# A nanobody against a calcium-binding protein

Target, a calcium-binding protein: MTERDEEREERIKMEIIVDAYTQDEQAMGWHIYLEEMMDFPFEVRCIDEQEVSPLEEGETVRVIGKPSSEPSLRQQFVTIEWNDREFGVPLSQLEPVEASADTEQAVADWHYWLER

Starting nanobody, numbered sequentially along the chain: QVQLQESGGGLVQPGGSLRLSCAASGRAENYKGMSWFRQAPGKEREFVAVAFWDGGSRFYADSVQGRFTVSRDDAKNTVYLQMNSLKPEDTAVYYCAIAQGYGIFGNPDYWGQGTQVTVSS

Computed backbone of the complex, before any changes:
Amino acid sequence: MTERDEEREERIKMEIIVDAYTQDEQAMGWHIYLEEMMDFPFEVRCIDEQEVSPLEEGETVRVIGKPSSEPSLRQQFVTIEWNDREFGVPLSQLEPVEASADTEQAVADWHYWLER
Amino acid sequence: QVQLQESGGGLVQPGGSLRLSCAASGRAENYKGMSWFRQAPGKEREFVAVAFWDGGSRFYADSVQGRFTVSRDDAKNTVYLQMNSLKPEDTAVYYCAIAQGYGIFGNPDYWGQGTQVTVSS
Repeated sequence: MTERDEEREERIKMEIIVDAYTQDEQAMGWHIYLEEMMDFPFEVRCIDEQEVSPLEEGETVRVIGKPSSEPSLRQQFVTIEWNDREFGVPLSQLEPVEASADTEQAVADWHYWLER
Repeated sequence: QVQLQESGGGLVQPGGSLRLSCAASGRAENYKGMSWFRQAPGKEREFVAVAFWDGGSRFYADSVQGRFTVSRDDAKNTVYLQMNSLKPEDTAVYYCAIAQGYGIFGNPDYWGQGTQVTVSS
């Protein structure tokens, strides 16, 4: 069970979705925060297999960017480098592997948001 | 307190270019970045561009994407807006503002005085 984290709650309220009126605006706030704070490239591990993604649980891949198309409050994509190709995959299925503190915070904030 | 001063506005022909500057004093670096908004006569103020400090990300409104570039001076609390391929619909008062968070369509608390940009034949 995800416990309430007051620092993450404050960051979400006062930085990530501040002054966002609609779900689309809030989703854009999340997109911007995630792109700004994640230090590309970084390594991730797949922790959850999803139908929209070719990744298998346990697979390690490299995140190289974040596409701006169609962010939502339930779904944010990142671009991975996989078999010399680039694909968009859900950030929700990924966990950073020894990434920067800012990157780990951003990804953890998104996981926290999804489990609220 | 943060104080913001825009400069660089003026009259320019369609297709021309201008470079706006926004100088900040005070504790501007304690916020997330600096943004540009504009307001045309009879219209609501609208987002134009933002430059974020930490990751260096830049975002632009669809109407200016590919024509405007926001940049930051490495040593200063100064942000520039390079405006190329200007159109009559770019005519507005341009304001810089503090980006307090990542809701780029919001209502920032700190604004500059504004600088007039007029694009006319």

Nothing here was measured at the bench; the structures and all effects on binding are a model's predictions.

## CDR3 and the CDR2 aromatics

The first mutant is Tyr102Arg/Gly106Phe, in CDR3. Tyr102 makes a main-chain hydrogen bond with the target's Glu15 and lies against Glu15, Ile32, Tyr33 and Glu36, while Gly106 only grazes the target's Asp19. The mutant ranks far lower than the start, with no reliable docked structure. Arginine might seem suited to such an acidic surface, but it is probably a poor substitute for a ring beside Ile32 and Tyr33. The added bulk at 106 could also be responsible.

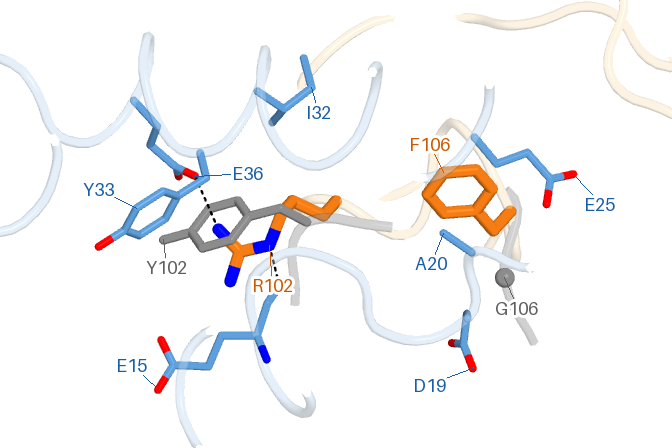
Tyr102Arg/Gly106Phe near the target's Glu15, Asp19, Ile32 and Tyr33, with old side chains gray, new ones orange and target residues blue. Throughout, dashed lines are the polar contacts of just the one model drawn; the text goes by what most predictions agree on, which may be fewer bonds.

Phe52Asn changes a CDR2 ring that rests against the target's Ile32 and Glu36. It ranks far lower, and the complex cannot be modelled with confidence. Since the mutation stands alone, Phe52 clearly matters, most likely because it covers hydrophobic surface that a short amide cannot.

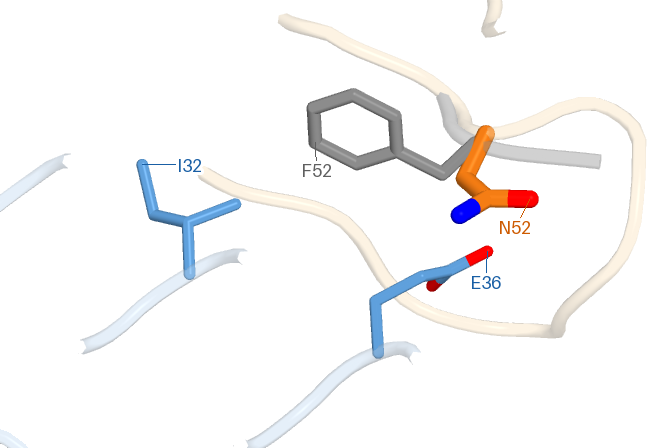
Phe52Asn, overlaid on the earlier design's pose, with the target's Ile32 and Glu36.

## Around the target's Glu36 and Glu15

In Asp54Asn/Gly101Ser, the old aspartate bonds through its backbone to the target's Glu36, and the glycine just brushes the target's Glu15 and Val18. This mutant ranks higher and becomes the incumbent, the design that subsequent mutants are built on and compared with. Asn54 keeps the backbone bond and adds a hydrogen bond to the target's Asp102, while Ser101 settles against Glu15. Removing a negative charge among carboxylates should help, as should the closer fit at 101, but their shares cannot be separated.

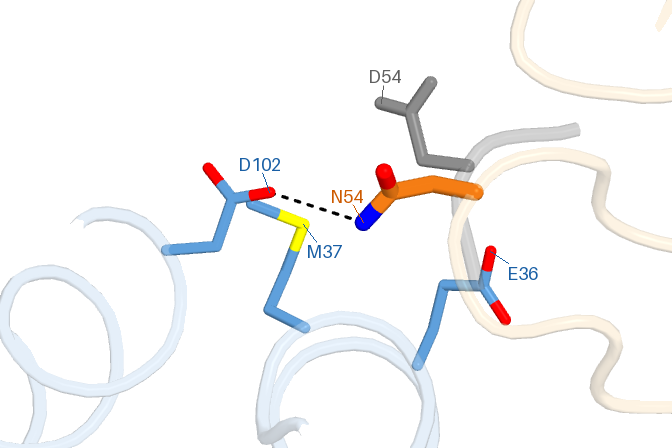
Asp54Asn beside the target's Glu36, Met37 and Asp102.

Ser57Lys replaces a serine that sits against the target's Glu36 and hydrogen-bonds to it through both backbone and hydroxyl. The ranking falls far below the incumbent's. Lysine keeps the backbone bond and reaches the target's Glu35 and Phe40, but loses the side-chain bond and forms no salt bridge. I suspect that this position has little room for a long side chain, whatever its charge.

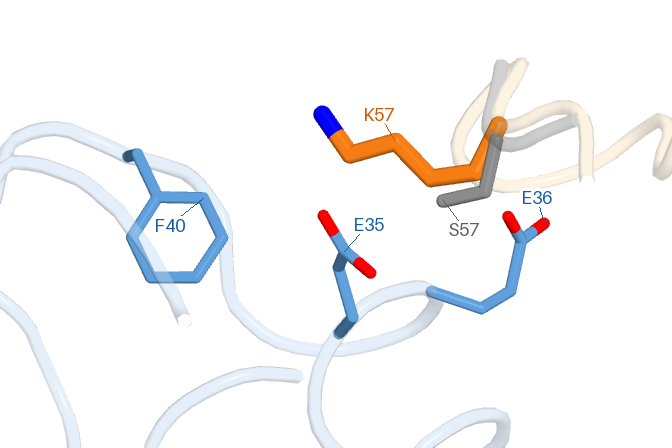
Ser57Lys with the target's Glu35, Glu36 and Phe40.

Phe52Asn/Phe59Leu alters both CDR2 rings, the first touching the target's Ile32 and Glu36, the second Ile32. It too ranks far lower, without a dependable binding mode. Phe52Asn did as much by itself, so we learn little about leucine at 59.

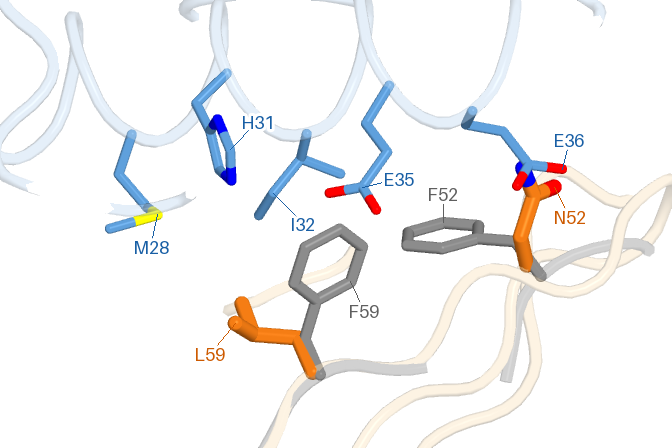
Phe52Asn/Phe59Leu, overlaid on the earlier design's pose, near the target's Ile32, Glu35 and Glu36.

In CDR1, Lys32Leu swaps out a lysine that lies along the target's Glu15 and forms a salt bridge with it. The mutant ranks lower. Leucine makes no lasting contact with the target, which suggests that the charge pair contributes to predicted binding.

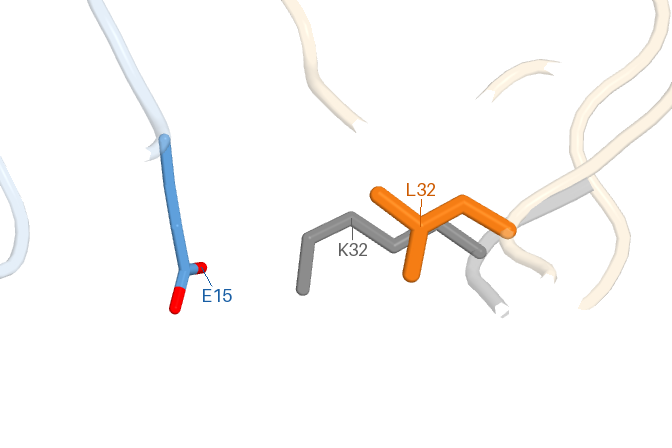
Lys32Leu and the target's Glu15.

Asn54Val returns to CDR2, where the asparagine bonds to the target's Glu36 through its backbone and Asp102 through its amide. Valine ranks higher and takes over as the incumbent. The backbone bond survives, and the Asp102 bond gives way to contact with the target's Met37. A nonpolar contact is apparently worth more here than a hydrogen bond for which water can compete.

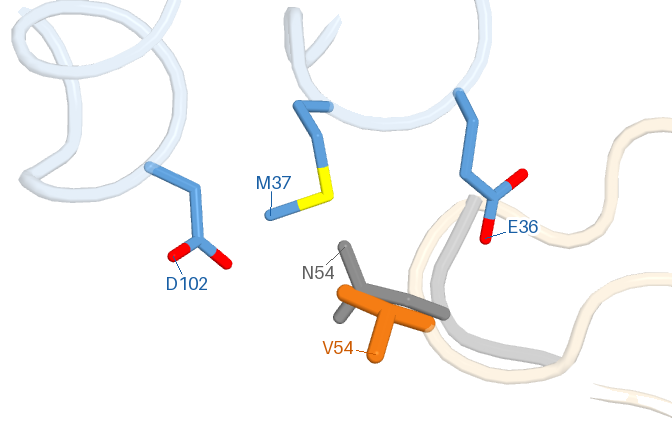
Asn54Val among the target's Glu36, Met37 and Asp102.

Lys32Tyr/Val54Ser changes both the salt-bridge partner of the target's Glu15 and the valine next to its Met37. The result ranks far lower. Tyr32 still touches Glu15 and hydrogen-bonds to it, but has no charge to offer. Ser54 retains only the backbone bond to Glu36, and the binder's Phe59 loses a contact with the target's Glu35. The missing salt bridge and nonpolar contact may both contribute.

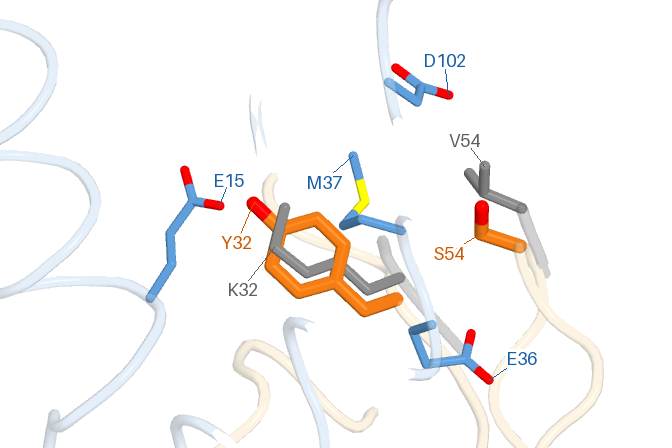
Lys32Tyr/Val54Ser with the target's Glu15, Glu36 and Met37.

Gly55Val/Ser57Thr puts beta-branched residues at two positions whose backbones bond to the target's Glu36, as does the Ser57 hydroxyl. This ranks far lower. Yet those bonds persist, Val55 leans on Glu36, and Thr57 reaches Glu35. The binder's Trp53 and Val54 gain contacts with Glu36, while Phe59 trades the target's Glu35 for Met28. The contacts do not explain the drop, though branching could strain this tight loop.

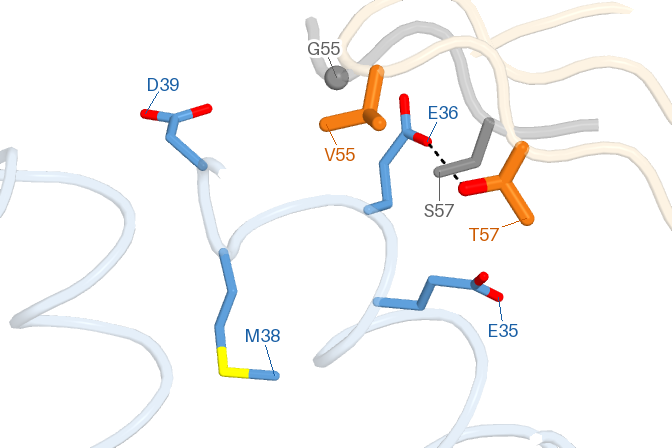
Gly55Val/Ser57Thr beside the target's Glu35, Glu36 and Asp39.

## CDR3 and the target's Val18–Asp19 loop

Gly103Asn/Phe105His changes a glycine that only skims the target's Glu15, Ile16 and Val18, and a phenylalanine resting on its Glu25 and Met28. The pair ranks higher, and both mutations are carried forward in the new incumbent. Asn103 hydrogen-bonds to the backbone of Val18 and Asp19, and the binder's Tyr102 gains contact with Ile16. His105 has no persistent partner. An amide suits a loop whose backbone groups are free for bonding, so Asn103 is the plausible source of the gain, although neither mutation is tested alone.

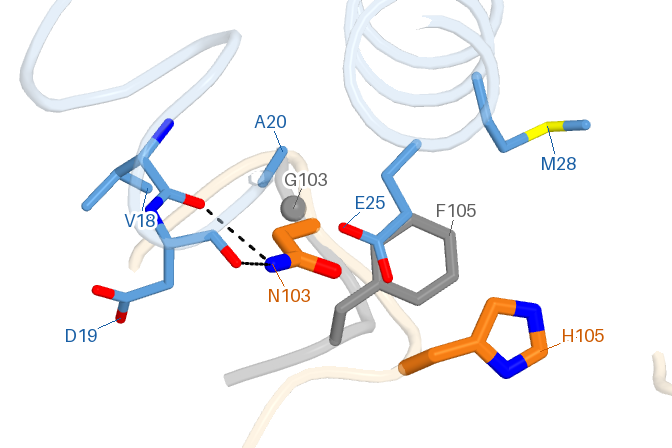
Gly103Asn/Phe105His with the target's Val18, Asp19, Glu25 and Met28.

## The CDR2 turn and the flanking rings

Gly56Lys/Ser57His enlarges two residues that bond to the target's Glu36, the glycine by its backbone and the serine by backbone and hydroxyl. The mutant ranks far below the incumbent. Both backbone bonds disappear: Lys56 hardly reaches Glu36, and His57 keeps a side-chain bond to it while lying against Glu35. The binder's Phe59 and Tyr102 also let go of the target's Glu35 and Ile16, respectively. Larger residues probably distort the turn that cradles the carboxylate.

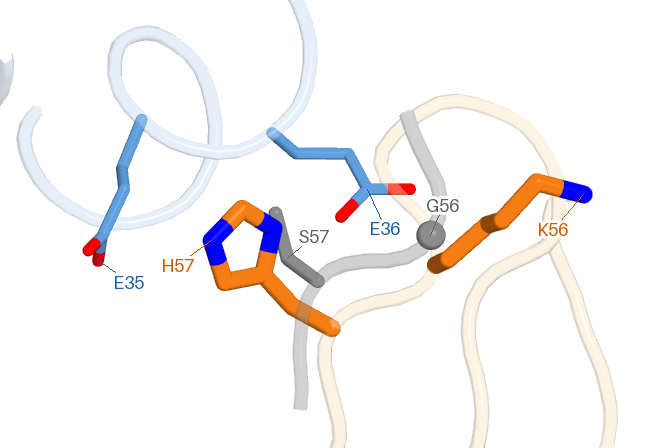
Gly56Lys/Ser57His next to the target's Glu35 and Glu36.

Phe52Val/Gly56Arg replaces the ring over the target's Ile32 and Glu36, along with that same backbone-bonded glycine. It ranks far lower, and no trustworthy complex emerges. Valine may be too small to stand in for the ring, or arginine may upset the turn; either fits the earlier mutants.

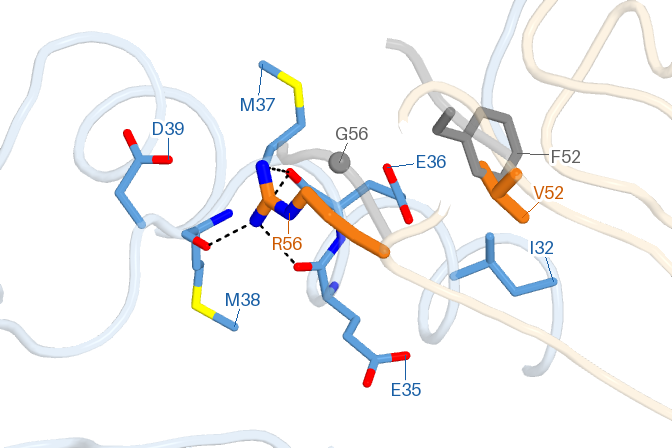
Phe52Val/Gly56Arg near the target's Ile32, Glu36 and Asp39.

Gly55Arg changes the neighbouring glycine, whose only contact is its backbone bond to the target's Glu36. The mutant ranks level with the incumbent, which stays. Arginine preserves the bond, lies against Glu36 and Asp39 and forms a salt bridge with Asp39, and the binder's Val54 moves against Glu36. There is evidently room here, but the cost of ordering and desolvating a long side chain may cancel what the new contacts offer.

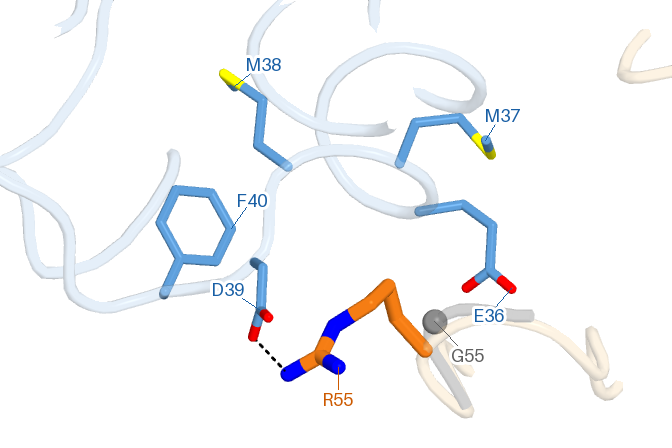
Gly55Arg with the target's Glu36, Asp39 and Phe40.

With Phe59Leu/Ser101Val, the old ring touches the target's Ile32 and Glu35, and the serine its Glu15. The ranking is far lower, with no convincing placement of the nanobody. Leucine may cover Ile32 less well, or valine may crowd the spot beside Tyr102, but the pair cannot tell us which.

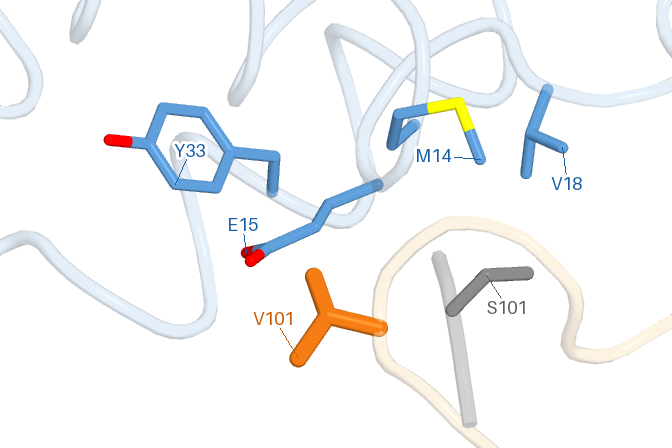
Ser101Val, overlaid on the earlier design's pose, near the target's Met14, Glu15, Val18 and Tyr33.

Gly55Asn/Ser57Ala again involves two backbone partners of the target's Glu36, and removes the hydroxyl that bonds to it. The ranking is essentially unchanged, so the incumbent is kept. Both backbone bonds remain, and Ala57 still touches Glu36. Asn55 adds bonds to the backbone of Glu36 and Met37 and contacts Asp39, while the binder's Tyr102 loses Ile16. Small size thus seems to matter more at 57 than the hydroxyl, unless Asn55 is making up for its loss.

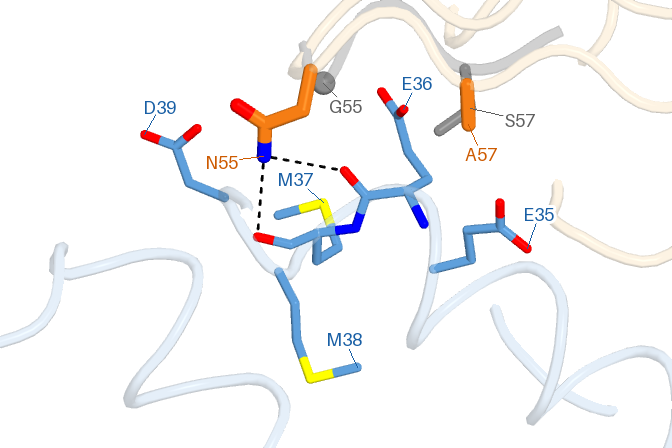
Gly55Asn/Ser57Ala alongside the target's Glu36, Met37 and Asp39.

## Contacts with the target's helices

Val54Ser/Ser101Gly trims the side chains touching the target's Met37 and Glu15, respectively. This mutant ranks lower. Ser54 keeps its backbone bond to Glu36 but leaves Met37, and Gly101 scarcely meets Glu15. A new backbone bond from the binder's Asn107 to the target's Asp19 does not make up the difference. Looser packing at one or both sites is the likely cause.

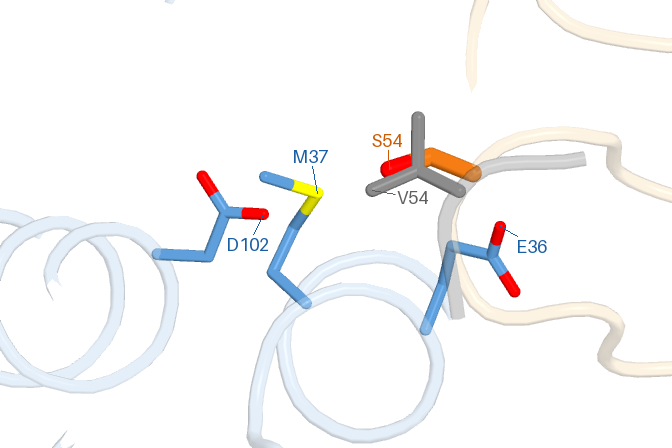
Val54Ser with the target's Glu36, Met37 and Asp102.

Tyr102Thr/Asn103Ser shortens two CDR3 residues. The tyrosine bonds to the main chain of the target's Glu15 and touches Glu15, Ile16, Ile32, Tyr33 and Glu36; the asparagine bonds to the backbone of Val18 and Asp19. The mutant ranks far lower, and its docking is uncertain. Threonine presumably cannot span the two helical segments as the ring does, and serine may fall short of the loop.

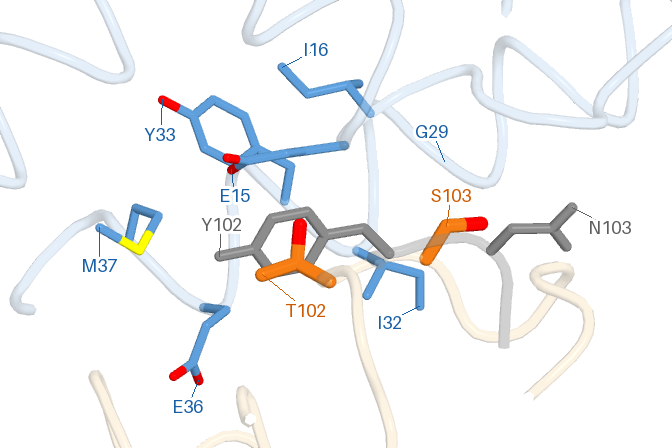
Tyr102Thr/Asn103Ser, overlaid on the earlier design's pose, near the target's Glu15, Ile16, Ile32 and Tyr33.

Asn30Ser alters a CDR1 residue in only glancing contact with the target's Glu15. It ranks about the same and is not adopted. Serine has no regular contact with the target, as one would expect at a position on the edge of the interface.

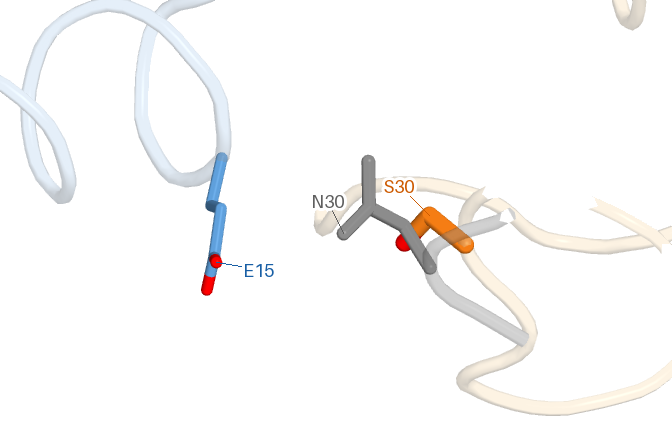
Asn30Ser and the target's Glu15.

Ser57Asp/Tyr102Phe changes the serine bonded to the target's Glu36 and takes the hydroxyl off the ring lying between its Glu15, Ile16, Ile32, Tyr33 and Glu36. The mutant ranks far lower and yields no credible complex. Aspartate would put a negative charge directly against Glu36, so repulsion is a natural suspect. Tyr102Phe is never tested alone, however, and the hydroxyl may matter too.

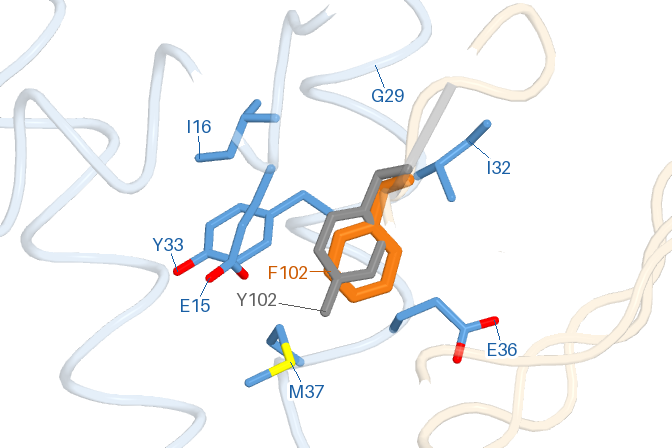
Tyr102Phe among the target's Glu15, Ile16, Ile32, Tyr33 and Glu36.

## The resulting interface

The best design carries Asp54Val/Gly101Ser/Gly103Asn/Phe105His. It ranks far higher than the start, and its interface is predicted with confidence.

Its sequence is: QVQLQESGGGLVQPGGSLRLSCAASGRAENYKGMSWFRQAPGKEREFVAVAFWVGGSRFYADSVQGRFTVSRDDAKNTVYLQMNSLKPEDTAVYYCAIAQSYNIHGNPDYWGQGTQVTVSS

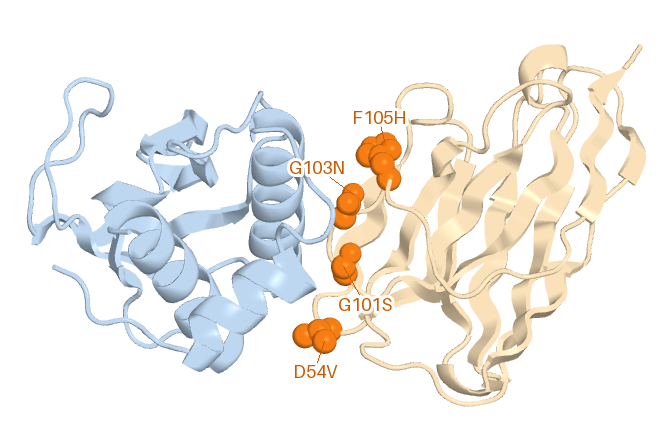
The final complex, with the target pale blue, the binder pale orange and the side chains that differ from the start shown as orange spheres.

The predictions favor a binder that covers the target's Ile32 and holds the glutamates at 15 and 36. Around Ile32 they favor the rings of Phe52, Phe59 and Tyr102, supported by Ile104. The evidence is firmest for Phe52, since the other two rings were only changed in pairs.

For the target's Glu36, they favor the backbone of binder residues 54 to 57, with glycine kept at 56 and a small, uncharged residue at 57. Position 55 accommodates arginine or asparagine without evident gain, while 54 does best with valine against the target's Met37. At the target's Glu15, the preference is for a positive Lys32, a small Ser101 and the main-chain bond of Tyr102, with the Asn103 amide reaching the adjacent Val18–Asp19 backbone. The binder's Phe105 contacts appear dispensable, at least with Asn103 present.

The changes to avoid are shrinking the rings, neutralizing Lys32, and putting bulk or negative charge at 57. Although the target is acidic, added positive charge never improves the ranking here; the predictions instead favor close-fitting, neutral side chains that leave the backbone hydrogen bonds intact.